# Nanobody variants against a DUF4160 protein

The target was a DUF4160 domain-containing protein from Bacteroidales.

Target sequence: MGKLMLLLYFILSVFPADATENRRHIHVVRRGSKKSHRGDTVAKIWIEQNGEKKIEVAWSELNADEEAEVLKAIDEHWEELNKLIDQVFAGKKIQIKRIK

Starting nanobody, numbered sequentially along the chain: EVQLVESGGGLVQPGRSLTLSCAASGFTVSDYIMTWYRQAPGKQRELVAFILDRSIEYADSVKGRFTISRDNAKNSIYLQMNSLRPEDTALYYCAAESTRPDGDSDVYLYWGQGTQVTVSS

Predicted starting complex, target first:
């Protein structure tokens, strides 16, 4: 799993296996759980549609305040998020980036 | 072998201060997301504070009262807890979270055994 961005309570991530999918998405992982990263995934968010920026919740276990925080972070850092995803899909090892 | 050893907990009166320490071995604390968590009886574990590189963040409930710090020479992190309240009573855990990509079988999160903080009259 590629760790892209660090929030206070969450990590934004991608699975390298998703590189072949037509619609780019990210996974939201809740921090501090004893489960695996797969078991700690609490949302899937599409970040584009047909090559254009579109932030859309695929599914979410987040409450309204948590979801708003995550969506705002994705919106504000959208270009950098895509650059990090490109690097992960190209097989590069990246270090997680702290965002506010 | 990775180890995290917390210390400094105890019984204190409300309004007093404590300093928690977490000594790490088997890895370098400056390479990890170092986090304090706490868990009160019957409650879910909650994040208190983290430090990564030069970034420090706190949960709203402790902001202004608690300070996280790192001493790279001692490979340790600390939590200075001021103006303690009964609701700060919990088992406090130090955790280390990897900043690198991981596979399905990789350990990405290390935990200490915790140190008890009890705030009571």
């Amino acid at each position: 799993m590629g760790k892209l961005m660090l929030l206070l309570y969450f990590i934004l991530s991608v699975f390298p296996a998703d590189a072949t999918e037509n619609r780019r998405h990210i996974h939201v992982v809740r921090r501090g759980s004893k489960k695996s990263h797969r078991g700690d995934t609490v949302a899937k968010i599409w970040i584009e549609q047909n090559g254009e920026k579109k932030i859309e919740v695929a599914w979410s276990e987040l409450n309204a305040d948590e979801e708003a925080e995550v969506l705002k972070a994705i919106d504000e850092h959208w270009e950098e998020l895509n650059k990090l995803i490109d690097q992960v899909f190209a097989g590069k090892k990246i270090q997680i980036k702290r965002i506010k | 072998e990775v180890q995290l050893v917390e210390s400094g907990g105890g019984l204190v009166q409300p309004g007093r201060s404590l300093t928690l320490s977490c000594a790490a071995s088997g890895f370098t604390v400056s390479d990890y997301i170092m986090t304090w968590y706490r868990q009160a009886p019957g409650k879910q574990r909650e994040l208190v504070a983290f430090i990564l590189d030069r970034s420090i963040e706190y949960a709203d409930s402790v902001k202004g009262r608690f300070t996280i710090s790192r001493d790279n020479a001692k490979n340790s992190i600390y939590l200075q807890m001021n103006s303690l309240r009964p609701e700060d009573t919990a088992l406090y855990y130090c955790a280390a979270e990897s900043t690198r990509p991981d596979g399905d079988s990789d350990v990405y999160l290390y935990w200490g055994q915790g140190t008890q903080v009890t705030v009571s009259s």

All structures and binding effects here are model predictions, and experiments might show something different.

## Tyr108Phe

The first trial removed the hydroxyl from CDR3 Tyr108, which lay against target Ser36 and His37 and hydrogen-bonded to Asp40 and the Lys35 backbone. The swap left predicted affinity about unchanged. Phe108 rested against target Lys35 and Ser36, suggesting that the hydrogen bonds were dispensable. The starting design remained the reference, the best design so far.

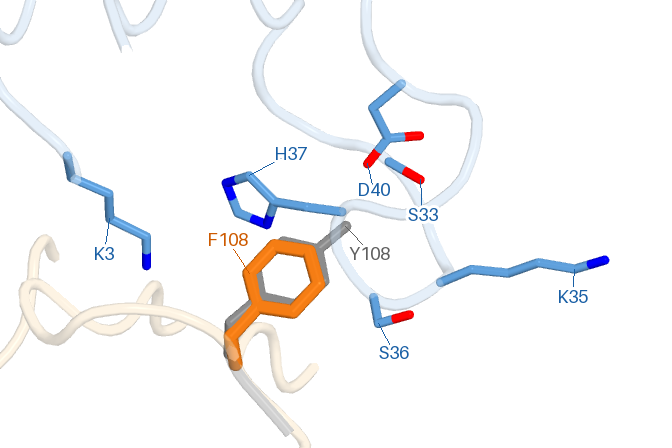
Tyr108Phe, with the old side chain in gray, the new one in orange, and target residues including Lys35, Ser36, His37 and Asp40 in blue. Here and below, any dashes link polar atoms that lie close in one sampled model; only those that persist from model to model count as bonds in the text.

## Ser55Arg

Ser55, in the binder's CDR2, touched target Arg98. With Ser55Arg, the binder likely ranked above the reference, and the swap was carried forward. Arg55 hydrogen-bonded to the target's Leu6 backbone and contacted Ile99. Target Arg98 traded binder Phe50 and Glu57 for Asp31 and Asp53, while binder Arg54 bonded to the target's Lys100 backbone. The gain may have reflected this wider rearrangement as well as arginine's reach.

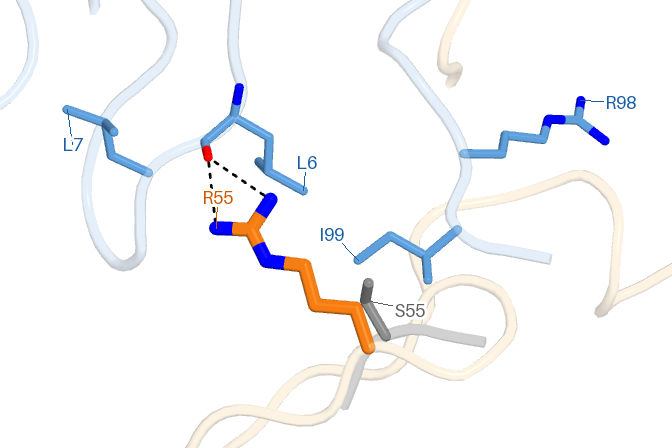
Ser55Arg with target Leu6, Leu7, Arg98 and Ile99.

## Gly103Asp

Gly103 in CDR3 had no lasting contact with the target. The Gly103Asp variant improved predicted binding and became the reference. Asp103 only grazed target His37, though binder Leu52 and Asp53 gained contacts with target Arg98 and Lys100, respectively. The aspartate's own contact explained little; replacing a flexible glycine may have steadied the loop.

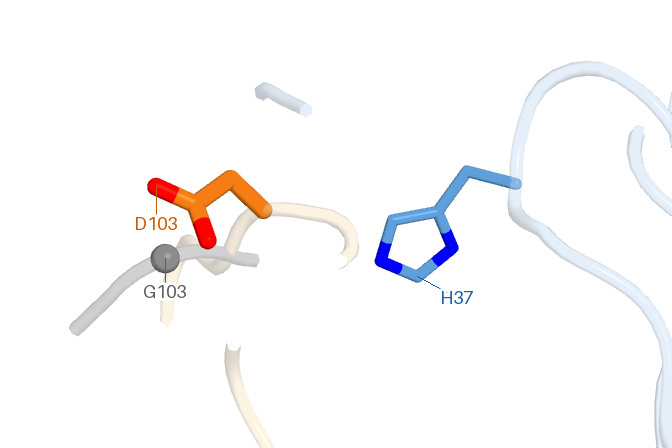
Gly103Asp with target His37.

## Asp102Tyr

CDR3 Asp102 formed a salt bridge with target Lys3, a hydrogen bond to His37 and a backbone bond with Met1. When tyrosine took its place, modelled affinity fell sharply. Tyr102 kept the backbone bond and lay against target Met1 and Lys3, but that packing apparently could not replace the carboxylate's polar interactions.

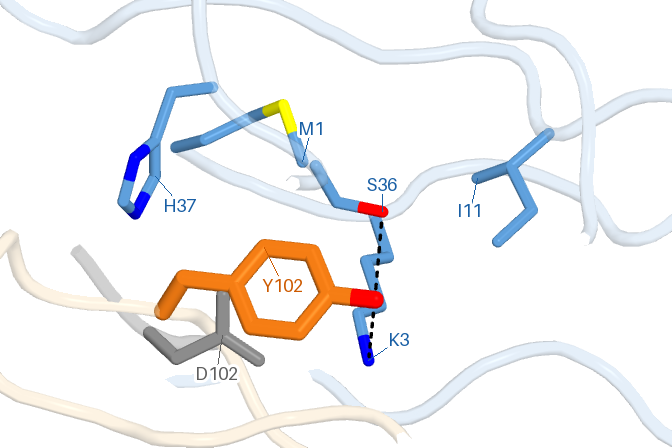
Asp102Tyr with target Met1, Lys3 and His37.

## Asp53Glu

In CDR2, Asp53 lay along target Arg98 to Lys100, forming a salt bridge with Arg98 and a hydrogen bond to the Ile99 backbone. Lengthening it to glutamate lowered predicted affinity. Glu53 held no stable contact, and binder Ser30, Leu52 and Arg54 each lost an interaction with the same stretch. Since the charge was unchanged, the site probably depended on aspartate's shorter reach.

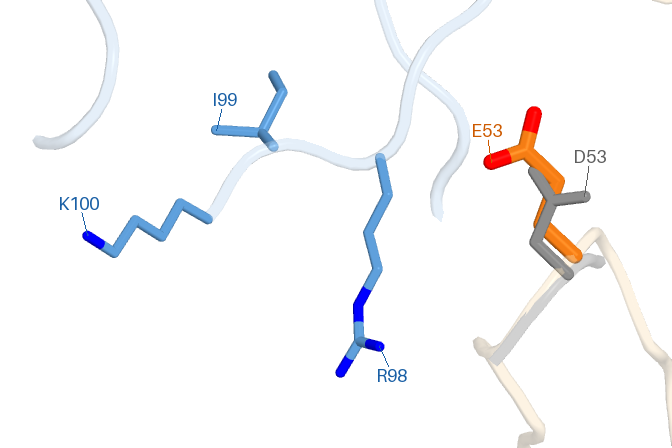
Asp53Glu with target Arg98, Ile99 and Lys100.

## Asp103Ser

This trial returned to CDR3 Asp103, which just brushed target His37. With serine there, the binder likely ranked alongside the reference, and aspartate stayed. Ser103 had no persistent target contact. The tie suggested that the earlier gain owed more to replacing glycine than to adding negative charge.

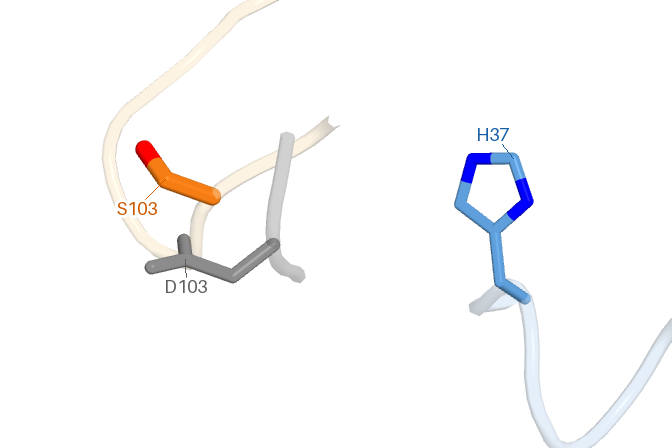
Asp103Ser with target His37.

## Glu97Trp

Glu97 in CDR3 made a salt bridge with target Arg31. Relative to the reference, the tryptophan variant greatly reduced computed binding. The binder adopted a different pose, with Trp97 against target Met1, Gly2, Phe15, Pro16, Val88 and Phe89. Losing the charge pair while adding a bulky ring probably made the original arrangement unfavorable.

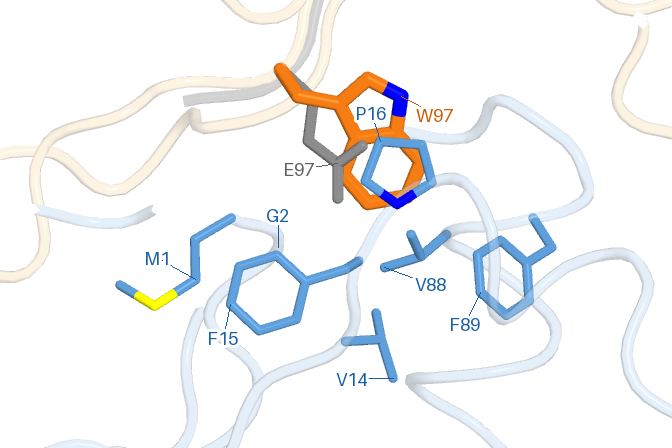
Glu97Trp in superimposed binders, with target Met1, Gly2, Phe15, Pro16, Val88 and Phe89.

## Leu52Gln/Arg54Tyr

Two CDR2 residues changed together. Leu52 had leaned on target Arg98, while Arg54 had touched target Lys100 and hydrogen-bonded to the backbones of Ile99 and Lys100. When both swaps went in, predicted affinity dropped steeply. The binder could not be placed reliably, so no contacts explained the loss, and this trial alone could not divide it between the swaps.

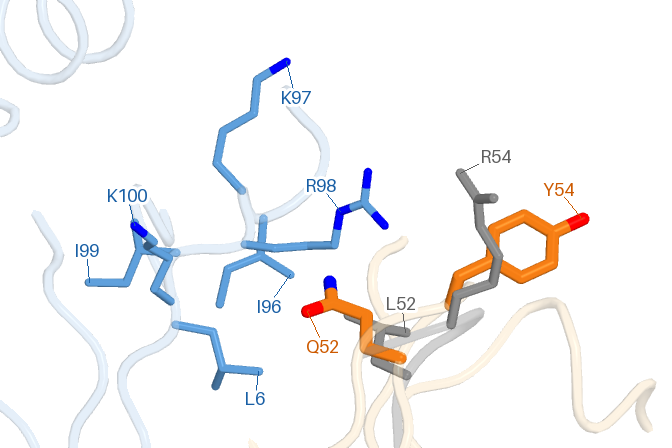
Leu52Gln/Arg54Tyr with target Leu6 and Ile96 through Lys100.

## Arg54Gly/Arg55Gly

CDR2 Arg54 held target Ile99 and Lys100, and its neighbor Arg55 touched target Leu6 and bonded to its backbone. Turning both into glycine lowered predicted affinity by a wide margin. Gly54 made a backbone hydrogen bond to target Arg98, which Gly55 only skimmed, and Arg98 returned to binder Phe50 and Glu57. Lost side-chain contacts and a looser loop could both have contributed.

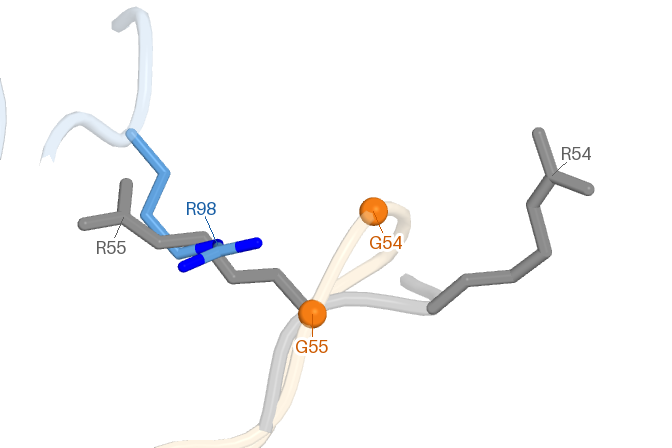
Arg54Gly/Arg55Gly in superimposed binders, with target Arg98.

## Ile33Trp

Ile33 in CDR1 made a hydrophobic contact with target Leu6. With Ile33Trp, the binder likely ranked far below the reference. No dependable binding geometry emerged. Tryptophan is also hydrophobic, so its size or shape may have been a poor match for the space beside the target's leucine.

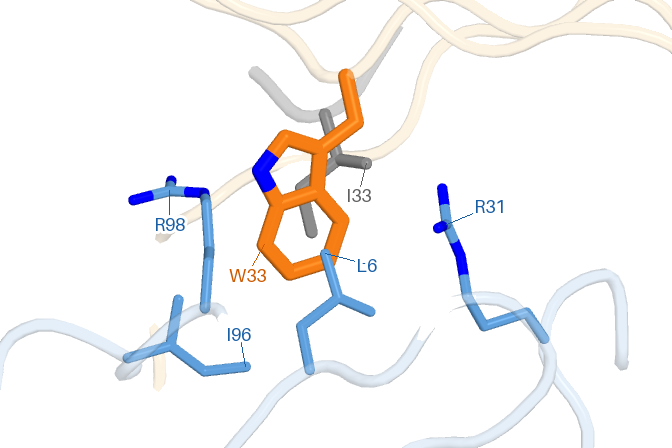
Ile33Trp with target Leu6, Arg31, Ile96 and Arg98.

## Thr99Tyr

CDR3 Thr99 hydrogen-bonded to target Gln95 and paired backbone to backbone with Ile96. The tyrosine variant strongly reduced modelled binding. Tyr99 lay against both target residues and bonded to the Ile96 backbone, but the main-chain pairing and the Gln95 bond were gone. Binder Ser30 and Asp53 also lost contacts, suggesting that the ring disturbed the fit of the target's C-terminal stretch.

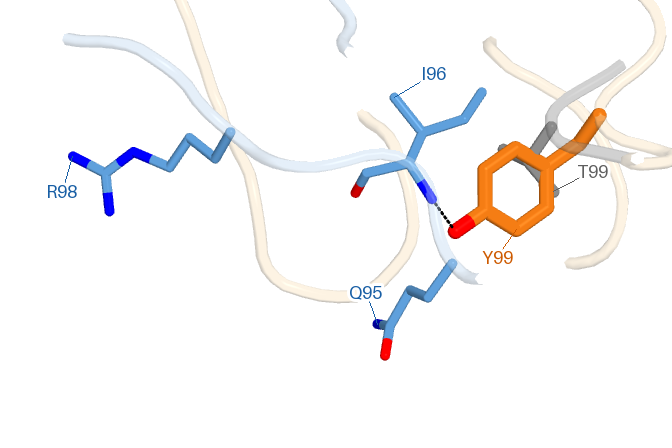
Thr99Tyr with target Gln95, Ile96 and Arg98.

## Glu97Tyr

This swap replaced CDR3 Glu97, the salt-bridge partner of target Arg31, with a neutral aromatic residue. When it went into the binder, expected affinity fell a long way. The complex was too uncertain to read contacts from, but tyrosine's hydroxyl was presumably no substitute for a negative charge.

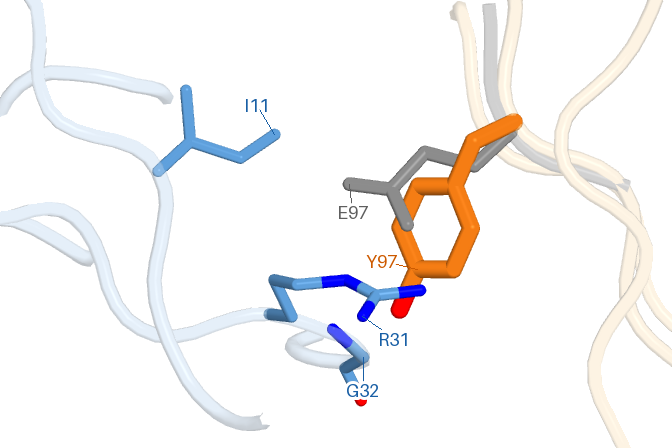
Glu97Tyr overlaid on the reference pose, with target Ile11, Arg31 and Gly32.

## Arg100Tyr

Arg100 in CDR3 touched target Gln95 and used its backbone to hydrogen-bond to target Lys3. Swapping it for tyrosine kept predicted affinity roughly level, and the reference stood. Tyr100 preserved both interactions, so this position appeared to rely more on its backbone than on its charge.

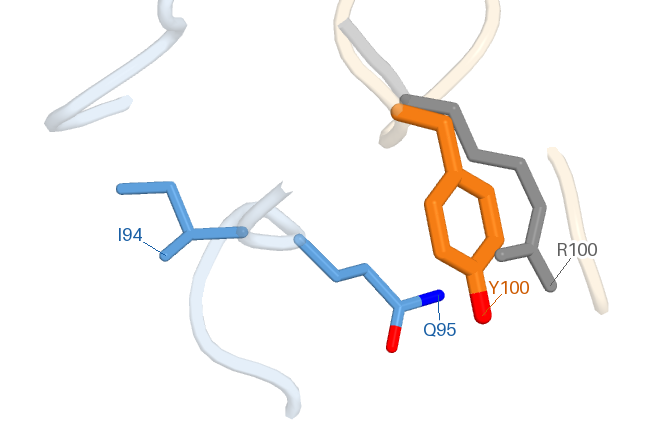
Arg100Tyr with target Ile94 and Gln95.

## Ile33Gln/Tyr108His

In the reference, CDR1 Ile33 sat against target Leu6 and CDR3 Tyr108 against target His37. With glutamine and histidine in their places, the binder likely ranked far below the reference. Its position on the target was unresolved. A polar residue facing Leu6 was a plausible cause, but neither swap was tested alone.

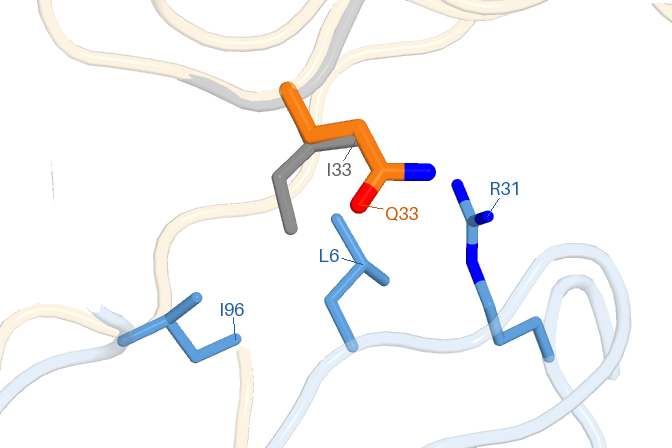
Ile33Gln overlaid on the reference pose, with target Leu6, Arg31 and Ile96.

## Arg54Tyr

Here CDR2 Arg54, which bonded to the backbones of target Ile99 and Lys100, changed on its own. The variant reduced predicted binding. Tyr54 made only glancing contact with target Arg98, and binder Asp53 let go of target Ile99, suggesting that arginine helped hold this network together. The loss was smaller than with Leu52Gln/Arg54Tyr, so Leu52Gln had probably added to the damage in that pair.

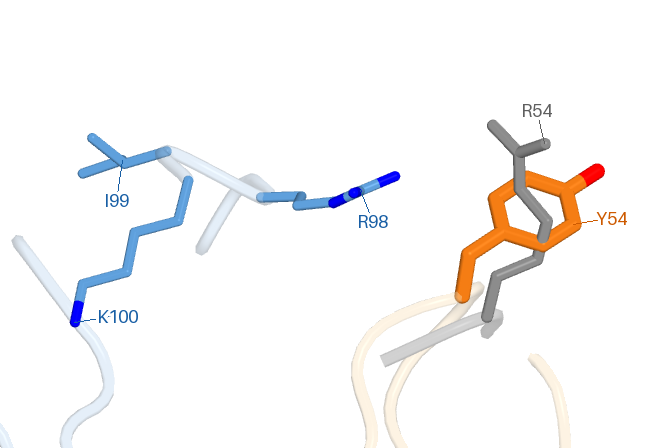
Arg54Tyr with target Arg98, Ile99 and Lys100.

## Glu97Arg

This trial reversed the charge of CDR3 Glu97, which paired with target Arg31. When arginine went in, computed affinity fell heavily, and no trustworthy pose was found. Repulsion from Arg31 may have contributed, although the common thread among the tryptophan, tyrosine and arginine variants was a larger side chain unable to form the salt bridge.

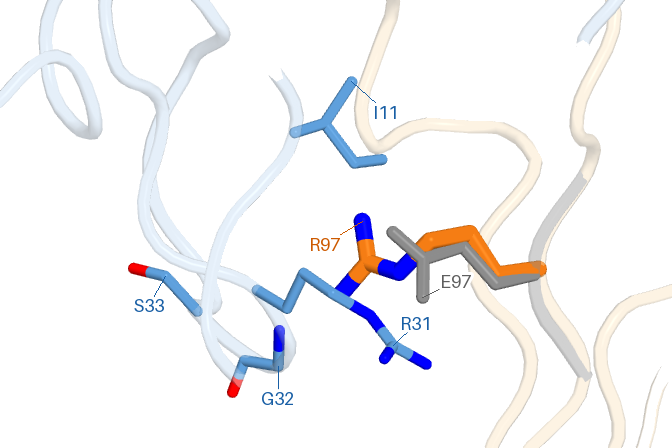
Glu97Arg overlaid on the reference pose, with target Ile11, Arg31, Gly32 and Ser33.

## Pro101Gly/Ser105Asp

In CDR3, Pro101 rested on target Lys93 and Ile94, while binder Ser105 had no regular target partner. Together the swaps raised predicted affinity, and both were kept. Gly101 lightly touched target Met1 and Ile94, and binder Asp105 made no lasting contact, so the contacts did not explain the gain. A more relaxed loop or added negative charge near a basic surface might have helped, but neither swap could be credited separately.

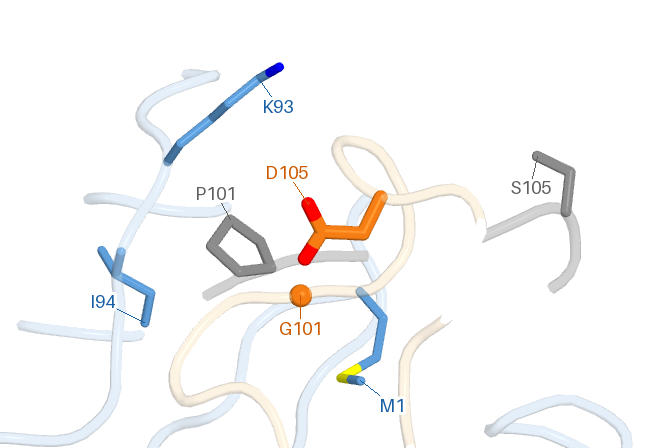
Pro101Gly/Ser105Asp with target Met1, Lys93 and Ile94.

## Ser55Arg/Pro101Gly/Gly103Asp/Ser105Asp

The best design overall carried these four swaps and was predicted to bind far better than the starting nanobody, with a confidently modelled interface.

Final sequence: EVQLVESGGGLVQPGRSLTLSCAASGFTVSDYIMTWYRQAPGKQRELVAFILDRRIEYADSVKGRFTISRDNAKNSIYLQMNSLRPEDTALYYCAAESTRGDDDDDVYLYWGQGTQVTVSS

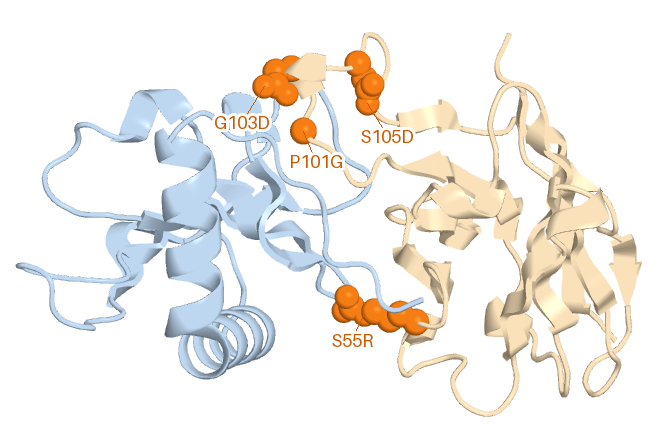
The whole final complex, with the target in pale blue, the binder in pale orange and the side chains that differ from the start as orange spheres.

## What the target wanted from a binder

The predictions favored acidic side chains placed precisely against the target's basic residues: binder Glu97 with target Arg31, binder Asp53 with target Arg98, and binder Asp102 near target Lys3. At position 53, even glutamate was a poorer fit. They also favored arginines at binder positions 54 and 55, reaching the target's backbone at Lys100 and Leu6, and a compact Thr99 hydrogen-bonding to target Gln95 and Ile96.

Medium-sized hydrophobic residues appeared to suit binder positions 33 and 52. Binder Leu47 and Phe50 covered the target's Leu6, Leu8 and Tyr9 patch, though neither was varied. In CDR3, the models preferred aspartate or serine to glycine at 103 and favored Gly101 with Asp105 as a pair, while tolerating tyrosine at 100 and phenylalanine at 108.

The predictions argued against aromatic replacements at binder positions 33, 54, 97, 99 and 102, reversing the charge at 97, and stripping both CDR2 arginines to glycine.